Mutating an antibody Fv against a Paenibacillus PqqD family protein

The target is a PqqD family protein from Paenibacillus, possibly a single domain of it. The site is mostly helical, with neighbouring strands and loops.

Target sequence: MITEQTAYRCKPDAETMELDGEWAVLNPETCTITKLNELGGLIWTRLRRDEPMTAIVRAIQDEYEVPVEVAAADIARFVESLVAVGLLETSGARG

Starting Fv: VH: EVQLVQSGAEVKKPGESLRISCKGSGYDFTDYLIEWVRQMPGKGLEWMGDIDPEDSEITYSPSFQGHVTISADKSISTAYLQWSSLKASDTAMYYCARSNKALRGLIFYWGQGTLVTVSS VL: DIVMTQTPLSLPVTPGEPASISCKSSQSLLSSNNFFQELTWYLQKPGQSPQLLIYWADVQFSGVPDRFSGSGSGTDFTLKISRVEAEDVGVYYCQNNLQIPVTFGQGTKLEIK

Folding the sequences together gives this model.
Amino acid sequence: MITEQTAYRCKPDAETMELDGEWAVLNPETCTITKLNELGGLIWTRLRRDEPMTAIVRAIQDEYEVPVEVAAADIARFVESLVAVGLLETSGARG
Amino acid sequence: EVQLVQSGAEVKKPGESLRISCKGSGYDFTDYLIEWVRQMPGKGLEWMGDIDPEDSEITYSPSFQGHVTISADKSISTAYLQWSSLKASDTAMYYCARSNKALRGLIFYWGQGTLVTVSS
Amino acid sequence: DIVMTQTPLSLPVTPGEPASISCKSSQSLLSSNNFFQELTWYLQKPGQSPQLLIYWADVQFSGVPDRFSGSGSGTDFTLKISRVEAEDVGVYYCQNNLQIPVTFGQGTKLEIK
Repeated sequence: MITEQTAYRCKPDAETMELDGEWAVLNPETCTITKLNELGGLIWTRLRRDEPMTAIVRAIQDEYEVPVEVAAADIARFVESLVAVGLLETSGARG
Repeated sequence: EVQLVQSGAEVKKPGESLRISCKGSGYDFTDYLIEWVRQMPGKGLEWMGDIDPEDSEITYSPSFQGHVTISADKSISTAYLQWSSLKASDTAMYYCARSNKALRGLIFYWGQGTLVTVSS
Repeated sequence: DIVMTQTPLSLPVTPGEPASISCKSSQSLLSSNNFFQELTWYLQKPGQSPQLLIYWADVQFSGVPDRFSGSGSGTDFTLKISRVEAEDVGVYYCQNNLQIPVTFGQGTKLEIK
């Protein structure tokens, strides 16, 4: 029976650089570089540490003083972008 | 400061038409979806559909498709729910609500509700 | 359509005691990107509009008391109230926000006994 649930993880071999509040993340499999702004870098680094969503939402609200809906929407959009560029992996699926 | 203010309670007879309204304020009306939710007396919540006021793109729940019309007038930041011919079974509380387009169906803000009573 | 099933439908509780509400979905609520459990909890107090409690299964909405917590994944979700207070009376709804149509559970009426 094929599992119905797959856990995503940040791509473990992606290389991350921070410079002046901007971030560059290299996907070595596609040889692509993804540039992140300050907010994207905050979310990315915490996702890599497997921090729970409630902690990431609170961190954004503390740093940027935005409404919860805005923080949640920004996280949702950002995660979708990371999937699209291949920086999030499915931990349970091979091939 | 985000507010959704709905039109007042209605008492109608079967066969009559009705349009109720939901006015959004405190935000850019076209940046968010407006959701409509029905609650029949003593019953739970039922999603009816939503509209993107920017382009008037509408999605209906299959249970409500063809039974109601959802619309919006972005020039006055107002969404509408409309019946051409009311039935007694349309007696319910109707809520409008706002959701982020990236978080469709996740509702942070609800209107106060409009009670619609349809009886002979 | 995703069917949302809540249990119990009626929940009498003595103030100060814990409460637990189950919500089961007919299919997984894990988002297509596999990162979010698209399960939301609302409370509708008597005579009021619904209000958000929990989203993404376990993220507490700002301003909601810490005694409310959510958990679960896939098809099985739980809302817990660690110590029920009189102001917690009302009807609790779980909601699928994974796909259209958006669907709600039948509601759980919490009342003080």

Numbering runs sequentially along each chain. At the start, heavy CDR-H3 meets target Glu69, Ala73 and Arg77, while the light chain covers a hydrophobic patch around target Met53, Ile75 and Val79. All structures and outcomes here are computed, and none has been tested experimentally. Each variant is made from the baseline, the best design so far.

1. Would a variant with light Gln37Phe and Tyr55Asp beat the baseline at binding the target? Probably not; it is predicted to fall far short. Gln37 has no steady contact, but Tyr55 rests on target Val68 and Ala72, where a carboxylate seems ill suited. The variant has no reliable pose, and either mutation could be responsible.

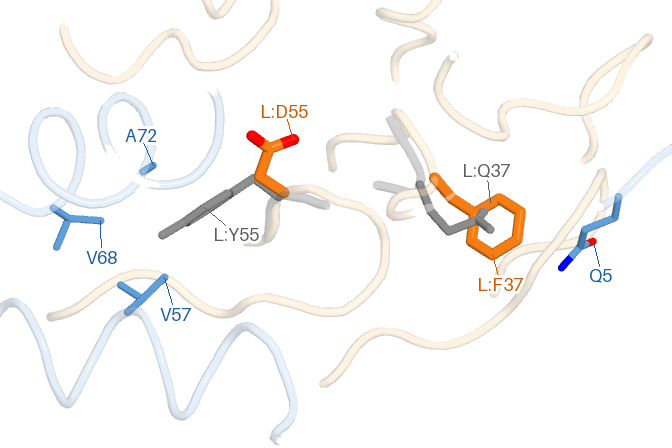
Light Gln37Phe and Tyr55Asp overlaid on the baseline pose near target Val68 and Ala72, with old side chains gray, new ones orange and target residues blue. Dashes in these pictures mark polar contacts in a single prediction; the text follows the consensus of the predictions, so the two can differ.

2. Following heavy Tyr32Leu and light Phe35Asp, how does binding compare? It is predicted to be far worse. Tyr32 only grazes target Glu69, whereas Phe35 lies against target Leu47, Met53 and Val79. Putting a charge on that greasy surface may explain why no convincing pose emerges.

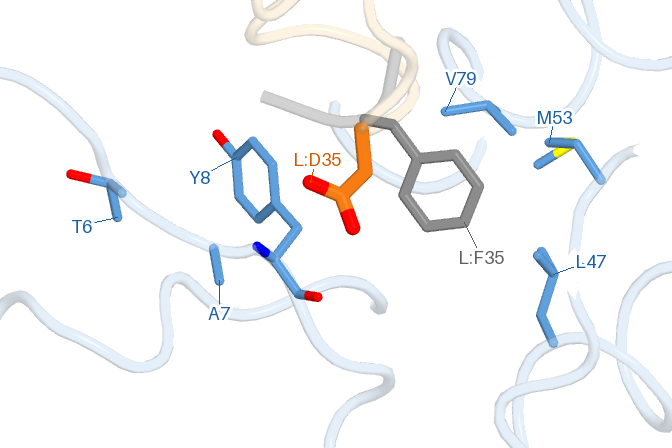
Light Phe35Asp overlaid on the baseline pose near target Leu47, Met53 and Val79.

3. Do heavy Tyr32Lys and Ala102Gly make the association less stable? Yes, far less in the prediction, which settles on no clear pose. Ala102 sits against target Ala73 and Arg77, and glycine removes its methyl group and may loosen the loop. Any attraction between Lys32 and target Glu69 fails to rescue the pair.

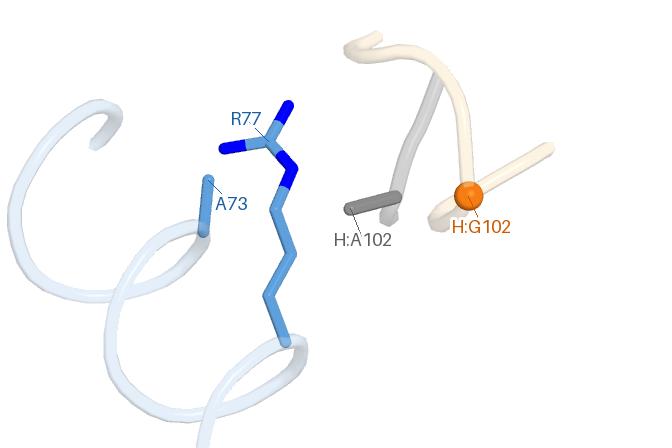
Heavy Ala102Gly overlaid on the baseline pose beside target Ala73 and Arg77.

4. If heavy Leu103Phe were built, would it outdo the baseline? Probably not; predicted binding is far weaker. Leu103 fits against target Ala72 and Ala73, and this mutation alone leaves the pose uncertain. The helix may lie too close for a rigid ring.

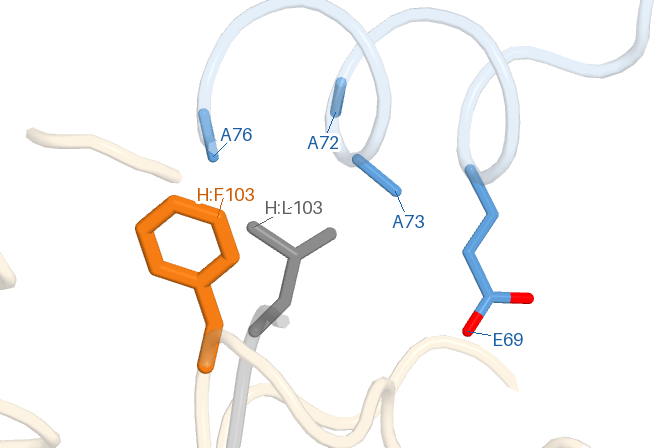
Heavy Leu103Phe overlaid on the baseline pose beside target Ala72 and Ala73.

5. With light Val59Trp and Gln60Glu, how does the binder fare? It is expected to bind far worse, and cannot be placed with confidence. Val59 touches target Met53 and Thr54, while Gln60 has no lasting contact. Tryptophan may be too bulky, though the added charge could also matter.

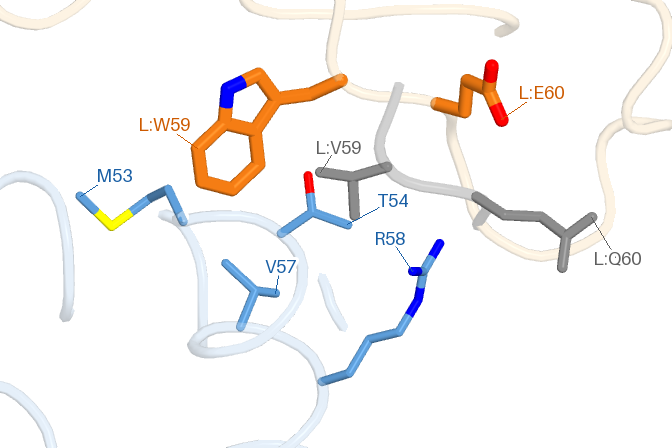
Light Val59Trp and Gln60Glu with target Met53, Thr54, Val57 and Arg58.

6. Does heavy Ser99Lys destabilize the complex? Yes, the predicted loss is large, with no dependable pose. Ser99 just brushes target Glu69, so lysine might seem a natural partner. But heavy Arg98 already pairs with that glutamate, and a long, charged neighbour may disturb the loop.

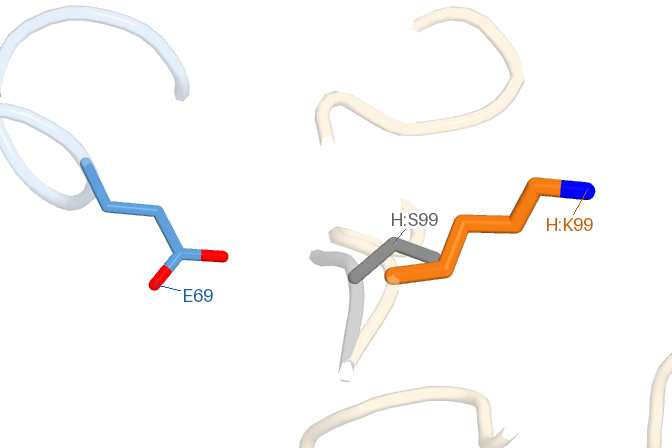
Heavy Ser99Lys overlaid on the baseline pose near target Glu69.

7. Would heavy Asn100Asp with Leu106Met bind better than the baseline? Most likely, yes, according to the prediction. Asp100 keeps asparagine's backbone hydrogen bond to target Glu69 and its packing on Glu69 and Ala73, while the hydrogen bond to target Arg77 becomes a salt bridge. Met106 skims Glu69, where leucine had no steady contact. The charge pair is a plausible cause, though untested alone, and both mutations enter the baseline.

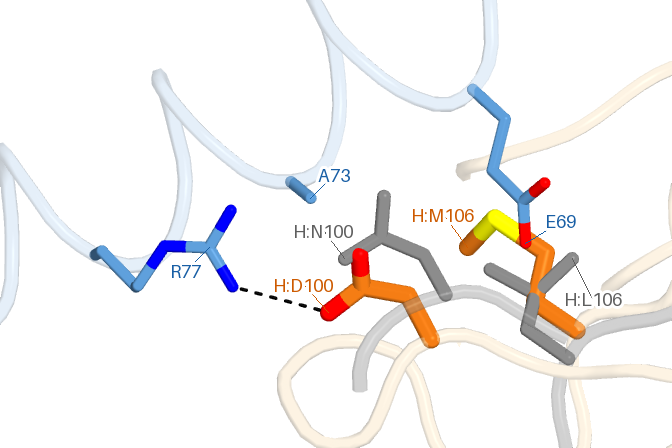
Heavy Asn100Asp and Leu106Met with target Glu69, Ala73 and Arg77.

8. After heavy Asp100Tyr and light Tyr55Gly, how does binding compare? It is modelled as far worse, with no trustworthy pose. Tyrosine cannot form Asp100's salt bridge to target Arg77. Glycine removes the Tyr55 side chain, which in this baseline touches target Val57 and Val68 and hydrogen-bonds to Gln61. Either loss could be costly.

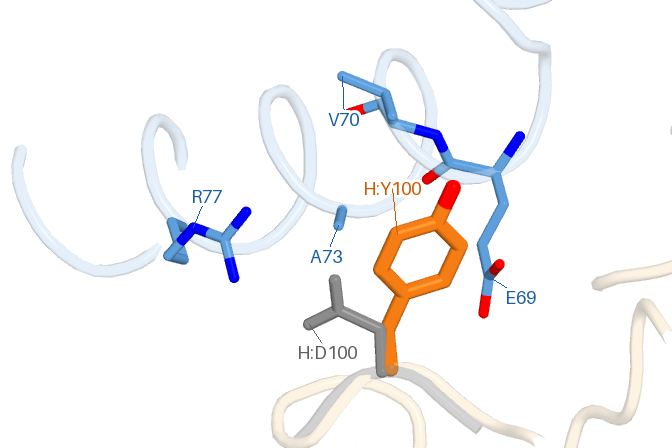
Heavy Asp100Tyr overlaid on the baseline pose near target Glu69, Ala73 and Arg77.

9. Does light Val59Leu make the association less stable? No, it is predicted to become more stable. Valine now contacts target Thr54 and Val57; leucine keeps these and reaches Arg58. A slightly longer aliphatic side chain probably fills the space better, and this variant becomes the baseline.

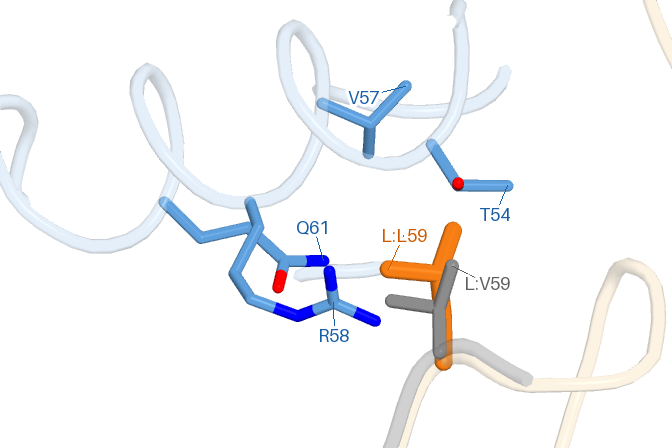
Light Val59Leu with target Thr54, Val57 and Arg58.

10. Would heavy Tyr109Asn with light Leu59Phe improve on the baseline? Probably not; computed binding falls far short. Asn109 grazes target Glu69 as tyrosine did, and Phe59 meets the same residues as leucine. Elsewhere, light Phe36, Trp56 and Asp58 lose contact with target Ile75, Ala76 and Thr54, respectively. The ring may prop the surfaces apart, but its effect is not isolated.

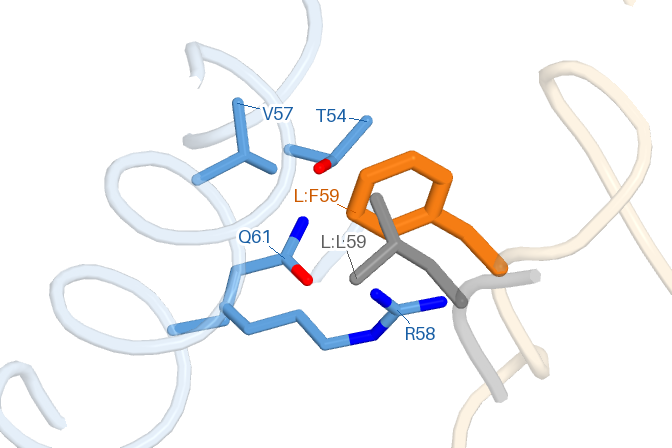
Light Leu59Phe with target Thr54, Val57 and Arg58.

11. Following light Asn34Gly, where does the binder stand? It is predicted to bind comparably, and the baseline stays. Asn34 leans on target Ala7, while glycine makes no steady contact, so that touch appears to contribute little here.

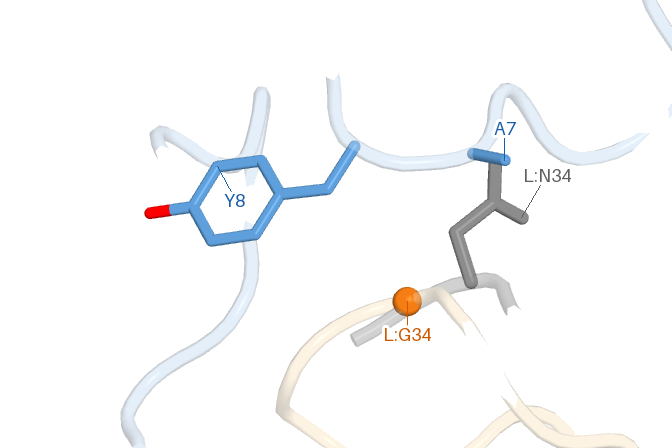
Light Asn34Gly beside target Ala7 and Tyr8.

12. Do heavy Phe108His and Tyr109Gly weaken the association? Yes, greatly, in the model. Phe108's packing on target Val68 and Glu69 disappears, as does Tyr109's faint touch on Glu69. The pose shifts, breaking Glu69's salt bridge with heavy Arg98 and its backbone hydrogen bond with heavy Asp100. New packing by heavy Met106 and light Leu59 and Phe61 does not compensate, suggesting that one or both original rings help position CDR-H3.

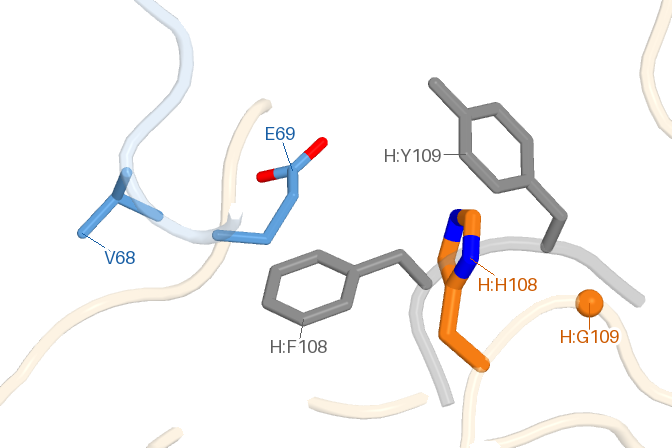
Heavy Phe108His and Tyr109Gly with target Val68 and Glu69.

13. Would heavy Ala102His with light Phe35Trp beat the baseline? Probably not; it is predicted to bind worse. Trp35 keeps phenylalanine's contacts with target Tyr8, Leu47, Met53, Val79 and Leu88, and adds Arg9. His102 keeps target Arg77 but loses Ala73, and heavy Asp100's salt bridge to Arg77 breaks. Histidine may be crowding that charge pair.

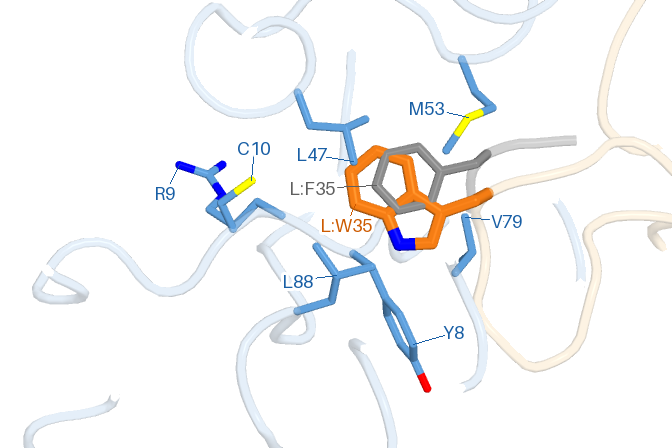
Light Phe35Trp with target Tyr8, Arg9, Met53, Val79 and Leu88.

14. With light Phe35Val and Phe61His, how does binding compare? It is predicted to be better, and both mutations are carried forward. Val35 retains only target Tyr8 and Val79, and His61 touches target Val68 as phenylalanine did. Light Asn34 gains a hydrogen bond to the backbone of target Ala7 and packing on Thr90. Light Trp56 trades target Val57 and Ala76 for Met53, and light Tyr55 loses its hydrogen bond to target Gln61. The loops may settle more comfortably, but the contacts do not clearly explain the gain or credit either mutation.

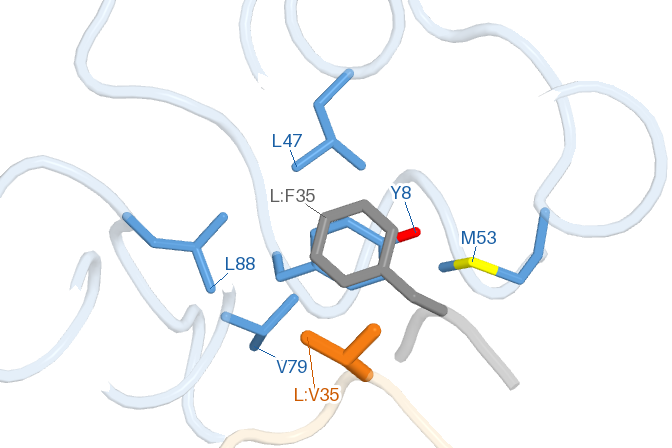
Light Phe35Val with target Tyr8, Leu47, Met53, Val79 and Leu88.

15. Do light Phe36Ser and Leu59Ala make the complex less stable? Yes, far less by prediction, leaving no credible pose. Phe36 covers target Met53, Ile75, Ala76 and Val79, while Leu59 now lies on Met53 and Thr54. Shrinking both probably leaves too little hydrophobic surface to hold this patch.

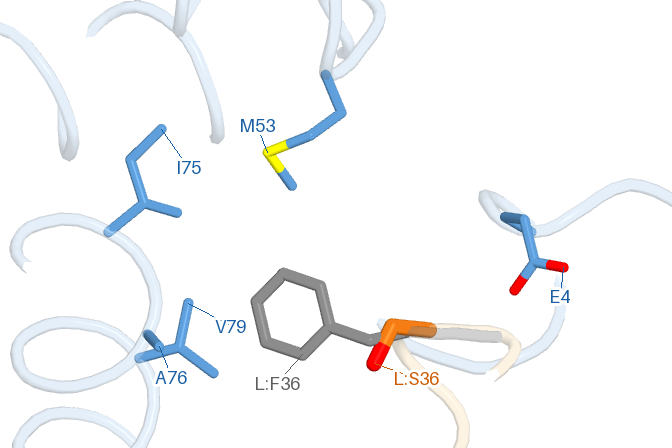
Light Phe36Ser overlaid on the baseline pose near target Met53, Ile75, Ala76 and Val79.

16. Built with heavy Ser99Pro and light Val35Leu, would the binder surpass the baseline? Probably not; it is expected to fall far behind. Leu35 adds target Met53 and Ala76 to valine's contacts, while Pro99 loses serine's faint touch on target Glu69. The pose moves: heavy Arg98 loses its salt bridge, and heavy Asp100 exchanges its backbone hydrogen bond to Glu69 for a close approach of like charges. Proline may distort CDR-H3, though leucine could contribute.

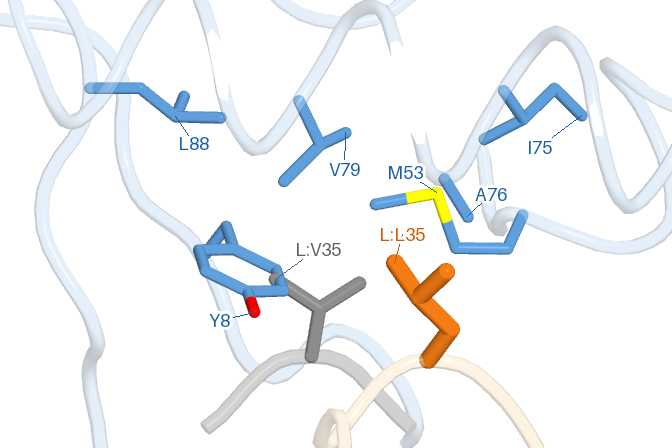
Light Val35Leu with target Tyr8, Met53, Ala76 and Val79.

17. Following heavy Tyr32Arg and light Phe36Asn, how does the binder compare? Its predicted binding is far worse, and its pose is unresolved. Tyr32 is marginal to target Glu69, but Phe36 spans target Met53, Ile75, Ala76 and Val79. A small polar amide probably covers these poorly, although arginine may share the blame.

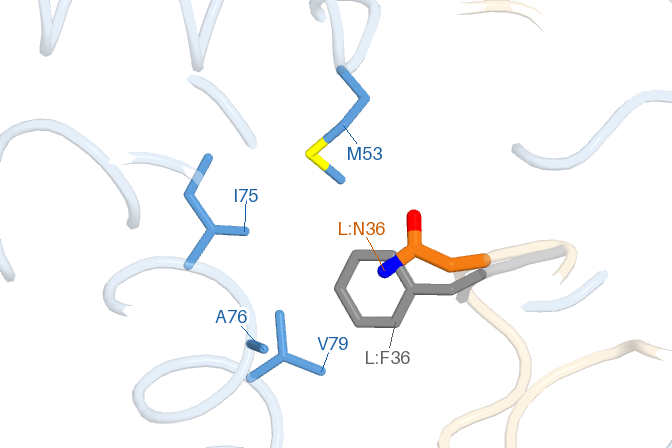
Light Phe36Asn overlaid on the baseline pose near target Met53, Ile75, Ala76 and Val79.

The best design overall is variant 14, carrying heavy Asn100Asp and Leu106Met and light Phe35Val, Val59Leu and Phe61His. It is predicted to bind far better than the starting Fv, with a confidently modelled interface.

Final Fv: VH: EVQLVQSGAEVKKPGESLRISCKGSGYDFTDYLIEWVRQMPGKGLEWMGDIDPEDSEITYSPSFQGHVTISADKSISTAYLQWSSLKASDTAMYYCARSDKALRGMIFYWGQGTLVTVSS VL: DIVMTQTPLSLPVTPGEPASISCKSSQSLLSSNNVFQELTWYLQKPGQSPQLLIYWADLQHSGVPDRFSGSGSGTDFTLKISRVEAEDVGVYYCQNNLQIPVTFGQGTKLEIK

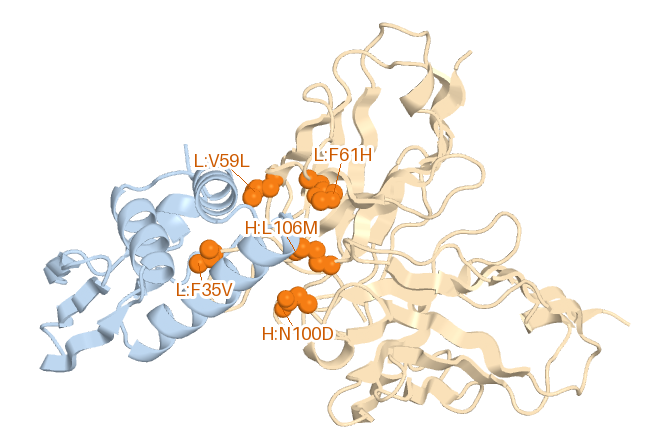
The final complex, with the target pale blue, the binder pale orange and side chains that differ from the start as orange spheres.

What does this target want from a binder? On the heavy chain, the predictions favor complementary charges: Arg98 for target Glu69 and Asp100 for target Arg77. Around them, they favor serine at 99, a small Ala102, an aliphatic Leu103 against target Ala72 and Ala73, and Phe108 over target Val68 and Glu69.

On the light chain, they favor aromatic Phe36 and Trp56 on the patch around target Met53 and Ile75, Tyr55 on target Val68, and a medium aliphatic Leu59 by target Thr54. Val35 and His61 are favored as a pair.

The predictions argue against lysine at heavy 99 and phenylalanine at heavy 103. Less certainly, because these mutations come in pairs, they discourage small or polar replacements at light 36 and 55, aspartate at light 35, and rings at light 59. Extra packing is not favored when it comes with the loss of either salt bridge.